# Reading a Protein Surface Through a Nanobody's Edits

The surface covered here belongs to a UPF0223 protein from Bacillota, and the sequence shown may be one domain of it. The covered patch was mostly greasy: a short strand and its neighboring loops near the start of the chain, flanked by helices that offered aliphatic side chains. The binder was a nanobody, a single antibody domain of 122 residues. It met the patch with its third complementarity-determining loop (CDR3) and with part of its framework, the scaffold that holds the loops.

The structures and binding effects described here were all computed, never measured; plausible as they may be, they remain predictions.

Target sequence: MYDYPLDPSWSIDEITTVIALYNAVEKAYEGGIARHEFMNAYRAFTAIVDSQAMQKQLDRAFEKASSYSIYKVFKEAQKGVEWIQL

Starting binder sequence: QVQLVESGGGSAQPGGSLRLSCAVSGSISGDSDVGWFRQAPGKQRELVARISRADGTENYADSVKGRFTISRDNGWNTVYLQSNSLKPEDSAVYYCNVFEPRADTGLMALYWGQGTQVTVSS

Residues in both chains were numbered sequentially along the sequences shown, so the binder's numbers do not follow an antibody scheme.

In the starting model, the binder's CDR3 ran along the target's strand. Binder Phe99, Leu107, Met108 and Leu110 supplied nonpolar contacts, mainly around target Leu6, with Met108 against target Pro8 and Leu107 also reaching target Leu58. The backbones of binder Met108 and target Leu6 were hydrogen bonded, and the backbone of binder Thr105 bonded to target Gln57. Binder Arg102 formed a salt bridge with target Asp3, while binder Tyr111 sat against target Met1.

The framework covered the helices. Binder Phe37, Gln44 and Leu47 lay against target Ile19, Ala20, and the pair Ile12 and Ile15, respectively, and Leu47 also hydrogen bonded through its backbone to target Thr16. Binder Trp112 covered target Tyr2 and Tyr4. From CDR2, the side chain of Arg50 bonded to the backbone of target Trp10, and Asn59 touched target Ile12.

Each candidate below changed the best design so far. A useful exercise is to pause at each edit and guess its effect before reading on.

## 1. Leu107Ile

The first candidate carried Leu107Ile, in CDR3. It was a poorer predicted binder than the starting design, which remained the best design so far. The original leucine had rested against target Leu6 and Leu58, both nonpolar. For isoleucine the model gave no placement that could be trusted, so its new contacts are unknown. Isoleucine is just as greasy and has the same number of atoms, so the likely issue was its different, branched shape.

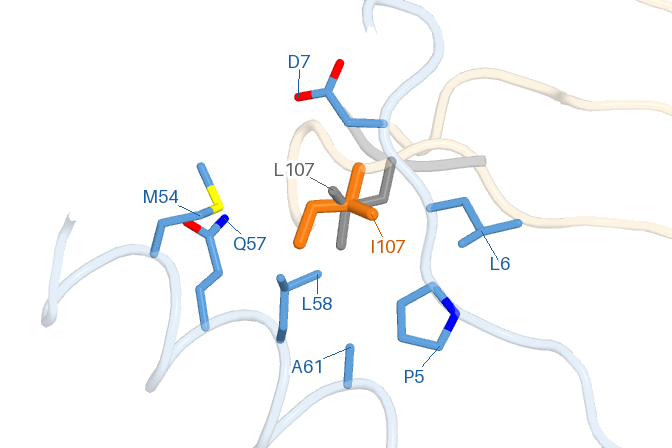
Close-up of Leu107Ile, with the old side chain in gray, the new one in orange, and target residues Leu6, Met54, Gln57 and Leu58 among those in blue. These views use one predicted model apiece and draw its polar contacts as dashes; the text follows the consensus of the predictions, so the two can differ.

## 2. Tyr111Ala

This candidate carried Tyr111Ala, near the end of CDR3. It came out behind in the prediction, and the starting design was kept. The tyrosine ring had covered target Met1, at the very start of the target chain. Alanine has only a small methyl side chain, and the model did not place it reliably. A plausible reading is that losing the large aromatic ring left target Met1 less well covered.

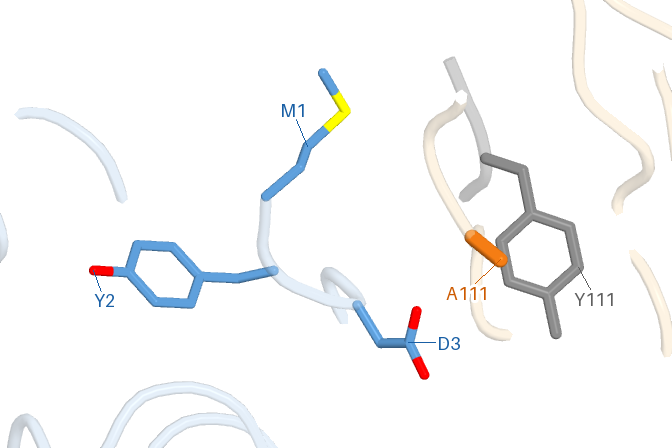
Close-up of Tyr111Ala, with target residues Met1, Tyr2 and Asp3.

## 3. Gly106Tyr

Here the edit was Gly106Tyr, again in CDR3. The candidate was a far poorer predicted binder, and the best design so far did not change. Glycine has no side chain beyond a hydrogen, and at this position it had made only a glancing approach to target Pro8. The model could not settle where the tyrosine went. The probable difficulty was size: a large ring was introduced where the loop had carried almost nothing.

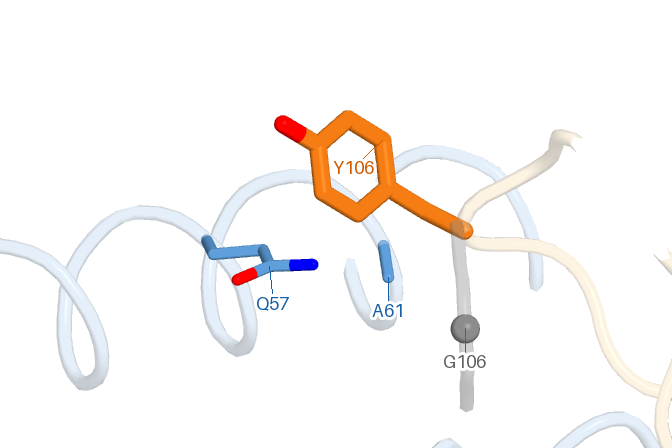
Close-up of Gly106Tyr laid onto the earlier design's pose, with target residues Gln57 and Ala61.

## 4. Leu107Gly

This candidate returned to position 107 with Leu107Gly. It fell far behind in the prediction, so leucine stayed. The leucine's contacts with target Leu6 and Leu58 depended on its side chain, which glycine lacks entirely, and the resulting pose was uncertain. The inference is simple: this position needed nonpolar bulk. Together with the isoleucine result, it suggested that both the presence and the shape of that bulk mattered.

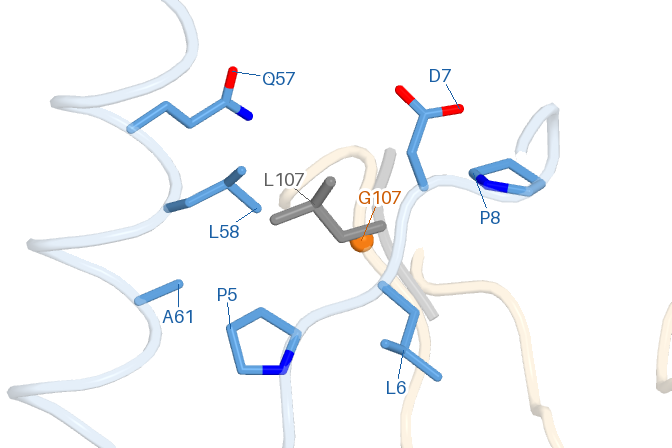
Close-up of Leu107Gly laid onto the earlier design's pose, with target residues Leu6, Pro8, Gln57 and Leu58 among those drawn.

## 5. Met108Ile

The edit was Met108Ile, in the middle of CDR3. This candidate was a better predicted binder and became the best design so far, so Ile108 was carried forward. The backbone hydrogen bond with target Leu6 survived, as did the contact with target Pro8, and the isoleucine side chain now also touched target Leu6.

Changes appeared elsewhere too. Binder Arg45 gained a hydrogen bond to target Tyr4, while binder Arg50 lost its bond to the backbone of target Trp10. A compact aliphatic side chain probably suited the nonpolar pair Leu6 and Pro8, though the contacts do not show how much each change contributed.

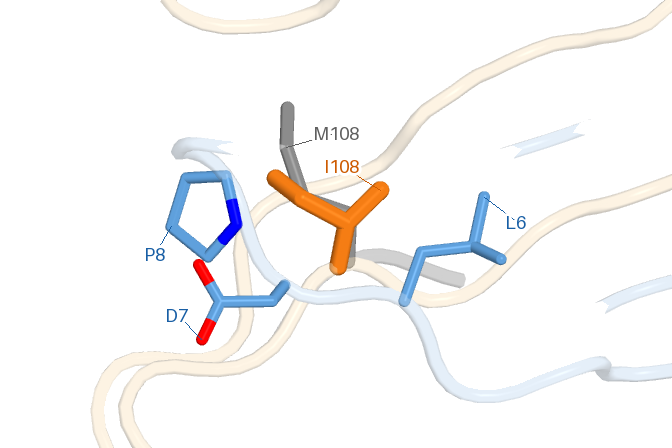
Close-up of Met108Ile, with target residues Leu6, Asp7 and Pro8.

## 6. Phe99His

This candidate carried Phe99His, at the start of CDR3. It was a far poorer predicted binder, and Phe99 was retained. The phenylalanine had lain against target Leu6, a purely nonpolar contact. Histidine keeps an aromatic ring but makes it smaller and much more polar, and its position in the model was not dependable. Polarity beside a greasy leucine was the likely drawback.

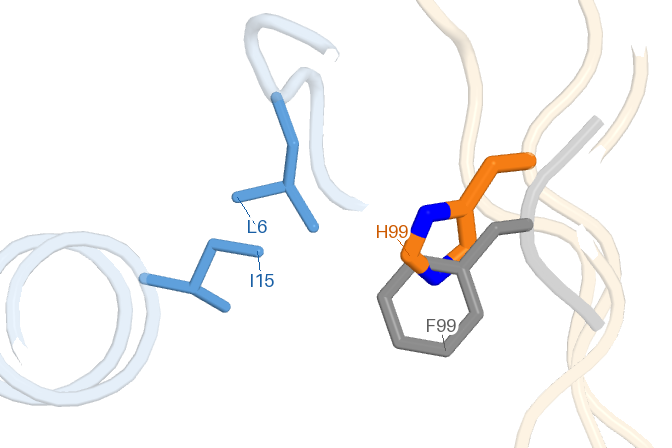
Close-up of Phe99His, with target residues Leu6 and Ile15.

## 7. Gly106Tyr, on the new background

Gly106Tyr was tried again, this time in the design containing Ile108. It again came out far behind in the prediction, and Gly106 stayed. As before, glycine had only grazed target Pro8, and the tyrosine could not be placed with confidence. The change at neighboring position 108 had not made the large side chain acceptable, which fits the earlier inference about size.

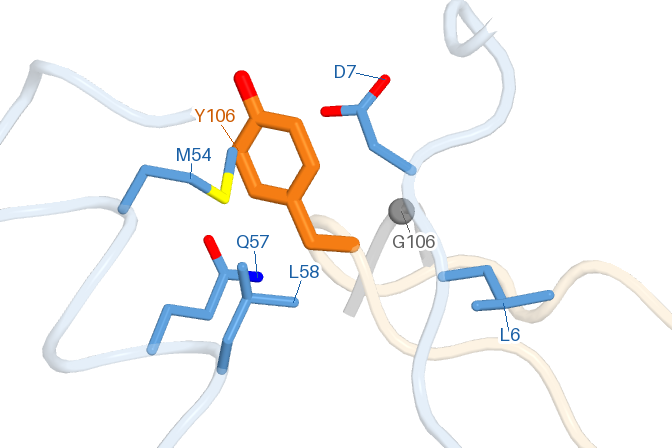
Close-up of Gly106Tyr laid onto the earlier design's pose, with target residues Leu6, Asp7, Met54, Gln57 and Leu58.

## 8. Ile108Phe

The edit here was Ile108Phe. The candidate was a poorer predicted binder, so Ile108 remained. Isoleucine had combined a backbone hydrogen bond to target Leu6 with side-chain contacts to target Leu6 and Pro8. With phenylalanine, the model no longer gave a reliable view of those contacts. Phenylalanine is also nonpolar, so lost greasiness was not the obvious explanation; its greater size was a likelier one.

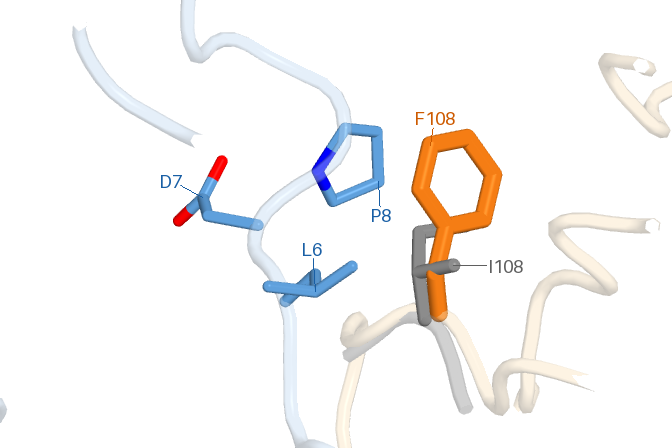
Close-up of Ile108Phe, with target residues Leu6, Asp7 and Pro8.

## 9. Gly106Arg

This candidate carried Gly106Arg. It was a far poorer predicted binder, and glycine was kept once more. The original residue had made only slight contact with target Pro8, while the arginine's own contacts could not be determined. Arginine is long and positively charged and tyrosine is aromatic and uncharged, yet both fared badly here. What they shared was bulk, so size remained the simplest inference.

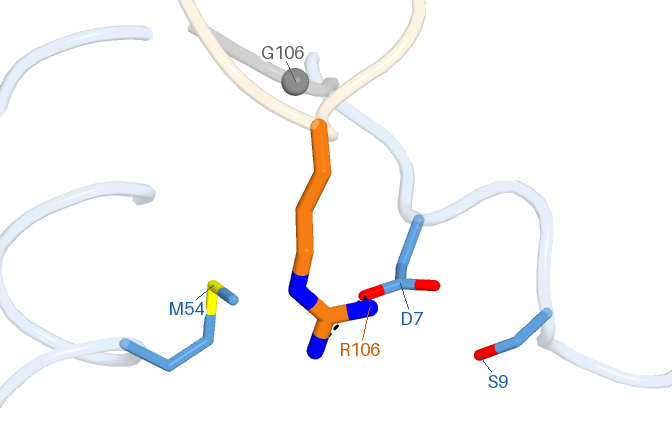
Close-up of Gly106Arg, with target residues Asp7, Ser9 and Met54.

## 10. Ala109Ile

The edit was Ala109Ile, next to Ile108 in CDR3. This candidate was a far better predicted binder, and Ile109 joined Ile108 in the best design so far. The alanine had lightly approached target Asp3 and Tyr4. The isoleucine made firmer contact with target Asp3 and Pro5, although binder Leu107 lost its contact with target Leu6. The larger nonpolar side chain probably helped by covering more of the target, particularly nonpolar Pro5.

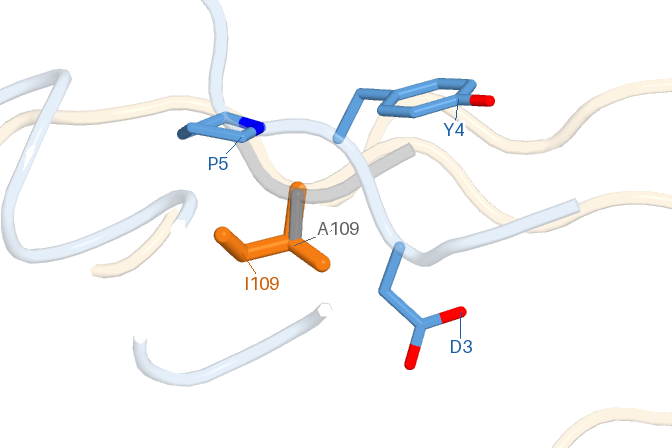
Close-up of Ala109Ile, with target residues Asp3, Tyr4 and Pro5.

## 11. Ile108Trp

This candidate carried Ile108Trp. It came out far behind in the prediction, and Ile108 stayed in place. The contacts alone would not have suggested this. Tryptophan kept the backbone hydrogen bond with target Leu6 and still touched target Leu6 and Pro8, while binder Leu107 regained its contact with target Leu6. The contacts therefore do not explain the loss. Tryptophan's much greater bulk may have carried a cost that a list of contacts does not reveal.

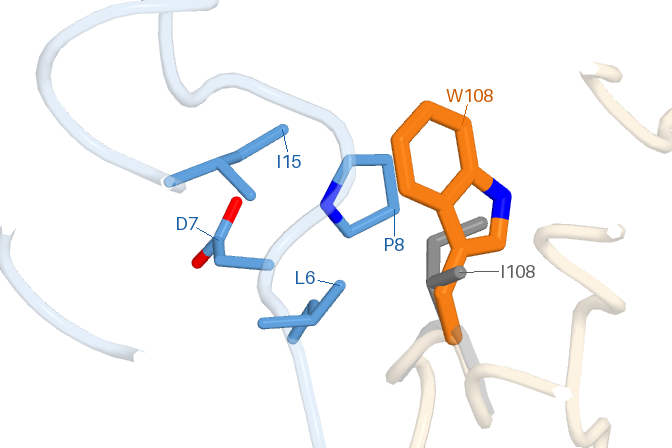
Close-up of Ile108Trp, with target residues Leu6, Asp7, Pro8 and Ile15.

## 12. Leu110Tyr

Leu110Tyr was the next edit, also in CDR3. The candidate was a far poorer predicted binder, and leucine was retained. Leu110 had shared a backbone hydrogen bond with target Tyr4 while its side chain covered target Tyr4 and Leu6. No trustworthy arrangement emerged for the tyrosine. Its larger ring and polar hydroxyl group were probably a poor replacement for a compact, wholly nonpolar side chain.

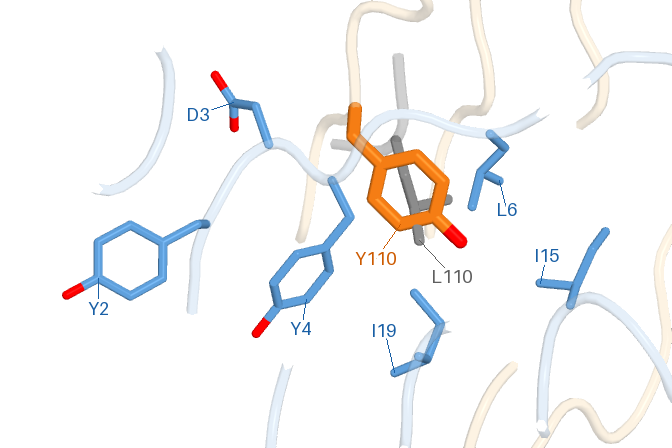
Close-up of Leu110Tyr laid onto the earlier design's pose, with target residues Tyr4, Leu6, Ile15 and Ile19 among those drawn.

## 13. Glu100Asp

This candidate carried Glu100Asp, in the early part of CDR3. It came out ahead in the prediction, so Asp100 was added to Ile108 and Ile109. Neither the glutamate nor the aspartate made a lasting contact with the target. The only listed change was a loss: binder Gln44 no longer touched target Ala20. The edit kept the negative charge and shortened the side chain, but the contacts do not say why that helped.

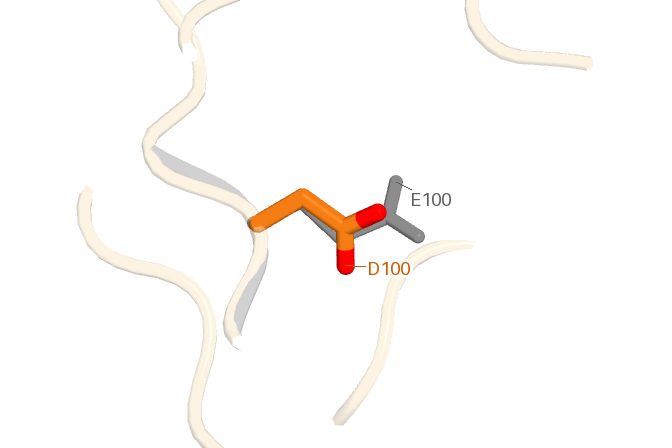
Close-up of Glu100Asp, with no target residue close enough to be drawn.

## 14. Ile108Phe, on the new background

Ile108Phe was tested again, now alongside Ile109 and Asp100. It was a far poorer predicted binder, and Ile108 was kept. The isoleucine still held its backbone bond to target Leu6 and its side-chain contacts with target Leu6 and Pro8, whereas the phenylalanine's placement was again unreliable. The predicted penalty was larger than on the earlier background. Excess size remained a reasonable inference, but the contacts do not explain the difference.

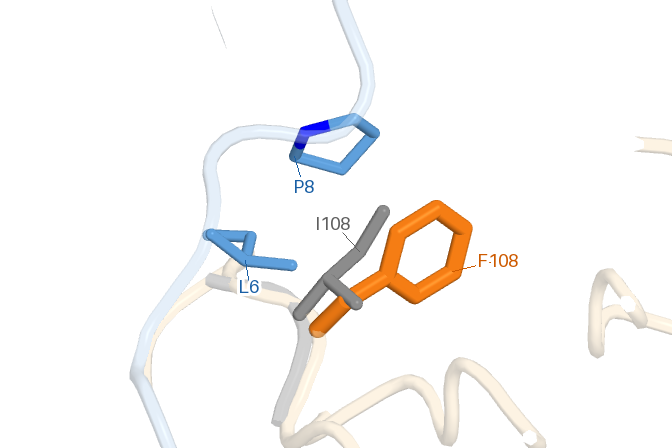
Close-up of Ile108Phe, with target residues Leu6 and Pro8.

## 15. Val34Arg

The edit was Val34Arg, in CDR1. This candidate was a better predicted binder, and Arg34 was carried forward with Ile108, Ile109 and Asp100. Position 34 made no lasting target contact before or after the edit. Elsewhere, binder Phe37 gained a contact with target Ile15, while binder Arg45 lost a hydrogen bond to target Asn23. Any benefit was therefore indirect, and these mixed changes do not establish its cause.

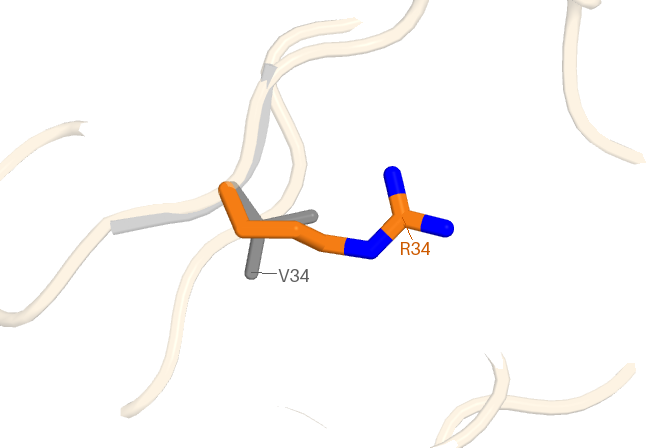
Close-up of Val34Arg, with no target residue close enough to be drawn.

## 16. Leu107Asp

This candidate carried Leu107Asp. It was a far poorer predicted binder, so leucine kept its place. In the best design so far, Leu107 rested against target Gln57 and Leu58. Aspartate is shorter and negatively charged, and the model could not position it convincingly. Putting a charge beside target Leu58 while giving up nonpolar bulk was the likely problem, in keeping with the poor result for glycine.

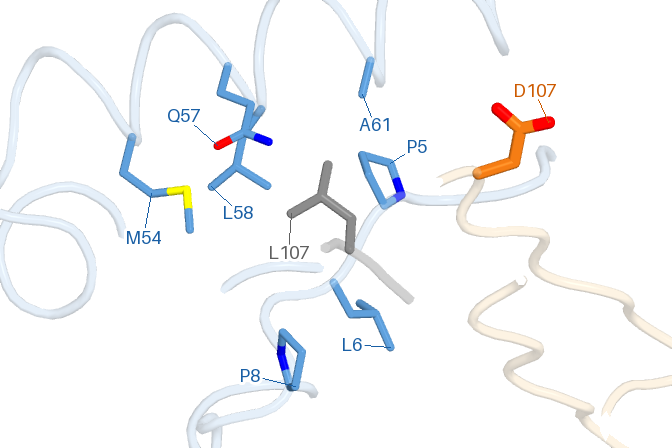
Close-up of Leu107Asp laid onto the earlier design's pose, with target residues Leu6, Met54, Gln57 and Leu58 among those drawn.

## 17. Leu110His

Here the edit was Leu110His. The candidate came out far behind in the prediction, and Leu110 remained. The leucine had kept its backbone hydrogen bond with target Tyr4 and its side-chain contacts with target Tyr4 and Leu6. The histidine could not be located with confidence. Like tyrosine at this position, it exchanged an aliphatic side chain for a ring with polar character, which was probably unsuitable next to target Leu6.

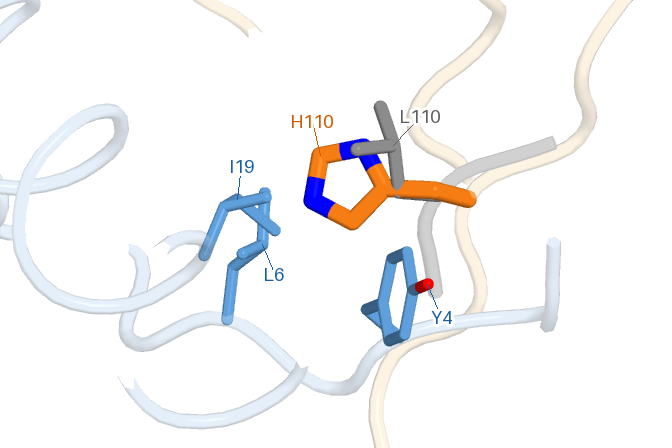
Close-up of Leu110His, laid onto the earlier design's pose, with target residues Tyr4, Leu6 and Ile19.

## 18. Arg50Met

This candidate carried Arg50Met, in CDR2. It was a poorer predicted binder, and Arg50 was kept. The arginine had made only light contact with target Trp10, Ile12 and Ile15; the methionine made no lasting contact. Nearby, binder Phe37 and Leu47 both lost their contacts with target Ile15, and Leu47 lost its backbone hydrogen bond to target Thr16. Removing the long, charged side chain may have disturbed this neighborhood, though the contacts do not show how.

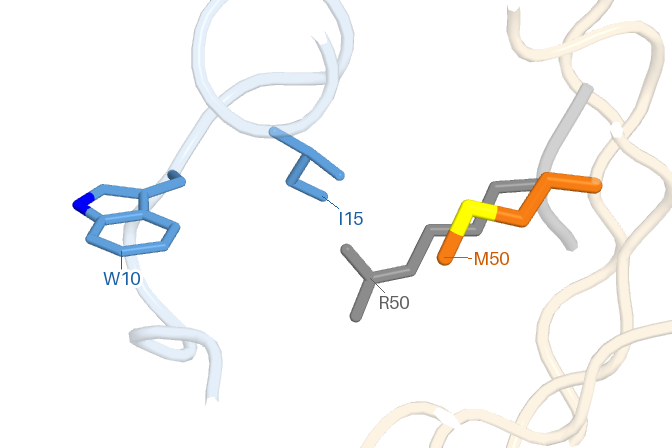
Close-up of Arg50Met, with target residues Trp10 and Ile15.

## 19. Asn59Asp

The edit was Asn59Asp, also in CDR2. The candidate was level with the best design so far in the prediction, and Asn59 was kept. Both residues only brushed target Ile12. Aspartate is nearly the same size as asparagine but adds a negative charge. With so little contact in either case, a small effect was unsurprising.

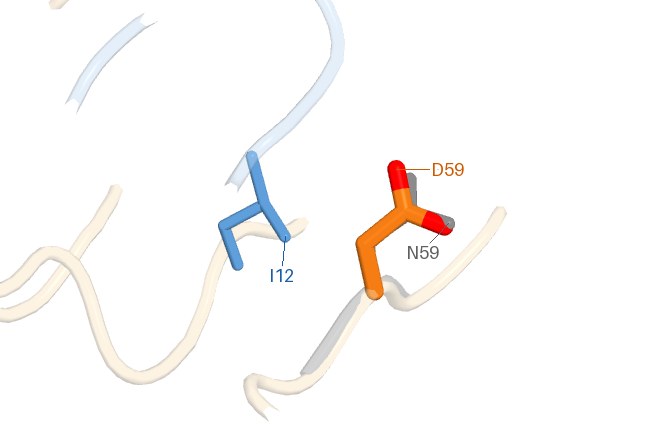
Close-up of Asn59Asp, with target residue Ile12.

## The overall best design

The best design overall was the one reached with Val34Arg, and it carried Met108Ile, Ala109Ile, Glu100Asp and Val34Arg together. It was a far better predicted binder than the starting design, and its modelled interface was confident.

Final binder sequence: QVQLVESGGGSAQPGGSLRLSCAVSGSISGDSDRGWFRQAPGKQRELVARISRADGTENYADSVKGRFTISRDNGWNTVYLQSNSLKPEDSAVYYCNVFDPRADTGLIILYWGQGTQVTVSS

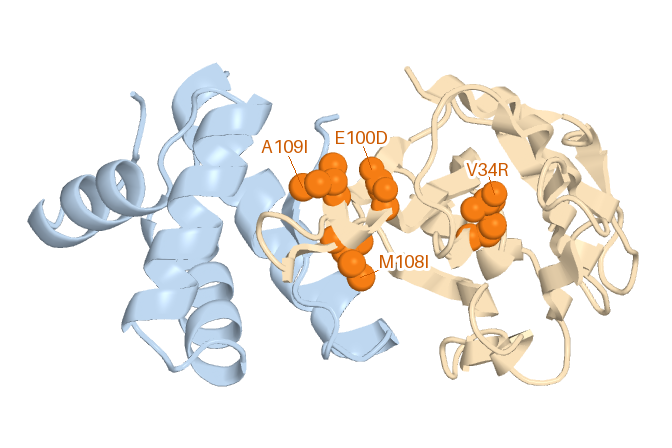
The whole final complex, with the target in pale blue, the binder in pale orange, and the side chains that differ from the start as orange spheres.

## What this target wanted from a binder

The predictions favored a nonpolar CDR3 laid along the target's strand. Position 108 did best with isoleucine, which met target Leu6 and Pro8 while its backbone bonded to Leu6. Phenylalanine and tryptophan both did worse there, so large aromatics were best avoided. At position 109, isoleucine was strongly preferred to alanine and reached target Asp3 and Pro5; no other side chain was tried.

Leucine was favored at positions 107 and 110. At 107, beside target Leu58, the predictions disfavored a change of shape, the loss of the side chain, and a negative charge. At 110, beside target Tyr4 and Leu6, they disfavored tyrosine and histidine. Phe99 was preferred to histidine against target Leu6, and Tyr111 to alanine near the start of the target chain. Gly106 was best left small: tyrosine and arginine both fared far worse.

On the helix side, binder Phe37 and Leu47 covered target Ile12, Ile15 and Ile19 in the final model. Neither was varied, so their importance was inferred from contacts alone. The predictions also favored keeping Arg50, whose replacement by methionine coincided with lost contacts around target Ile15. Position 59 tolerated either asparagine or aspartate.

Two lessons called for more caution. Aspartate at position 100 and arginine at position 34 were each favored without touching the target, so they were useful choices in this design rather than general rules. For this surface, the predictions favored well-fitted aliphatic side chains along the strand, a small residue at position 106, and restraint with bulk, polarity and charge at the greasy CDR3 positions.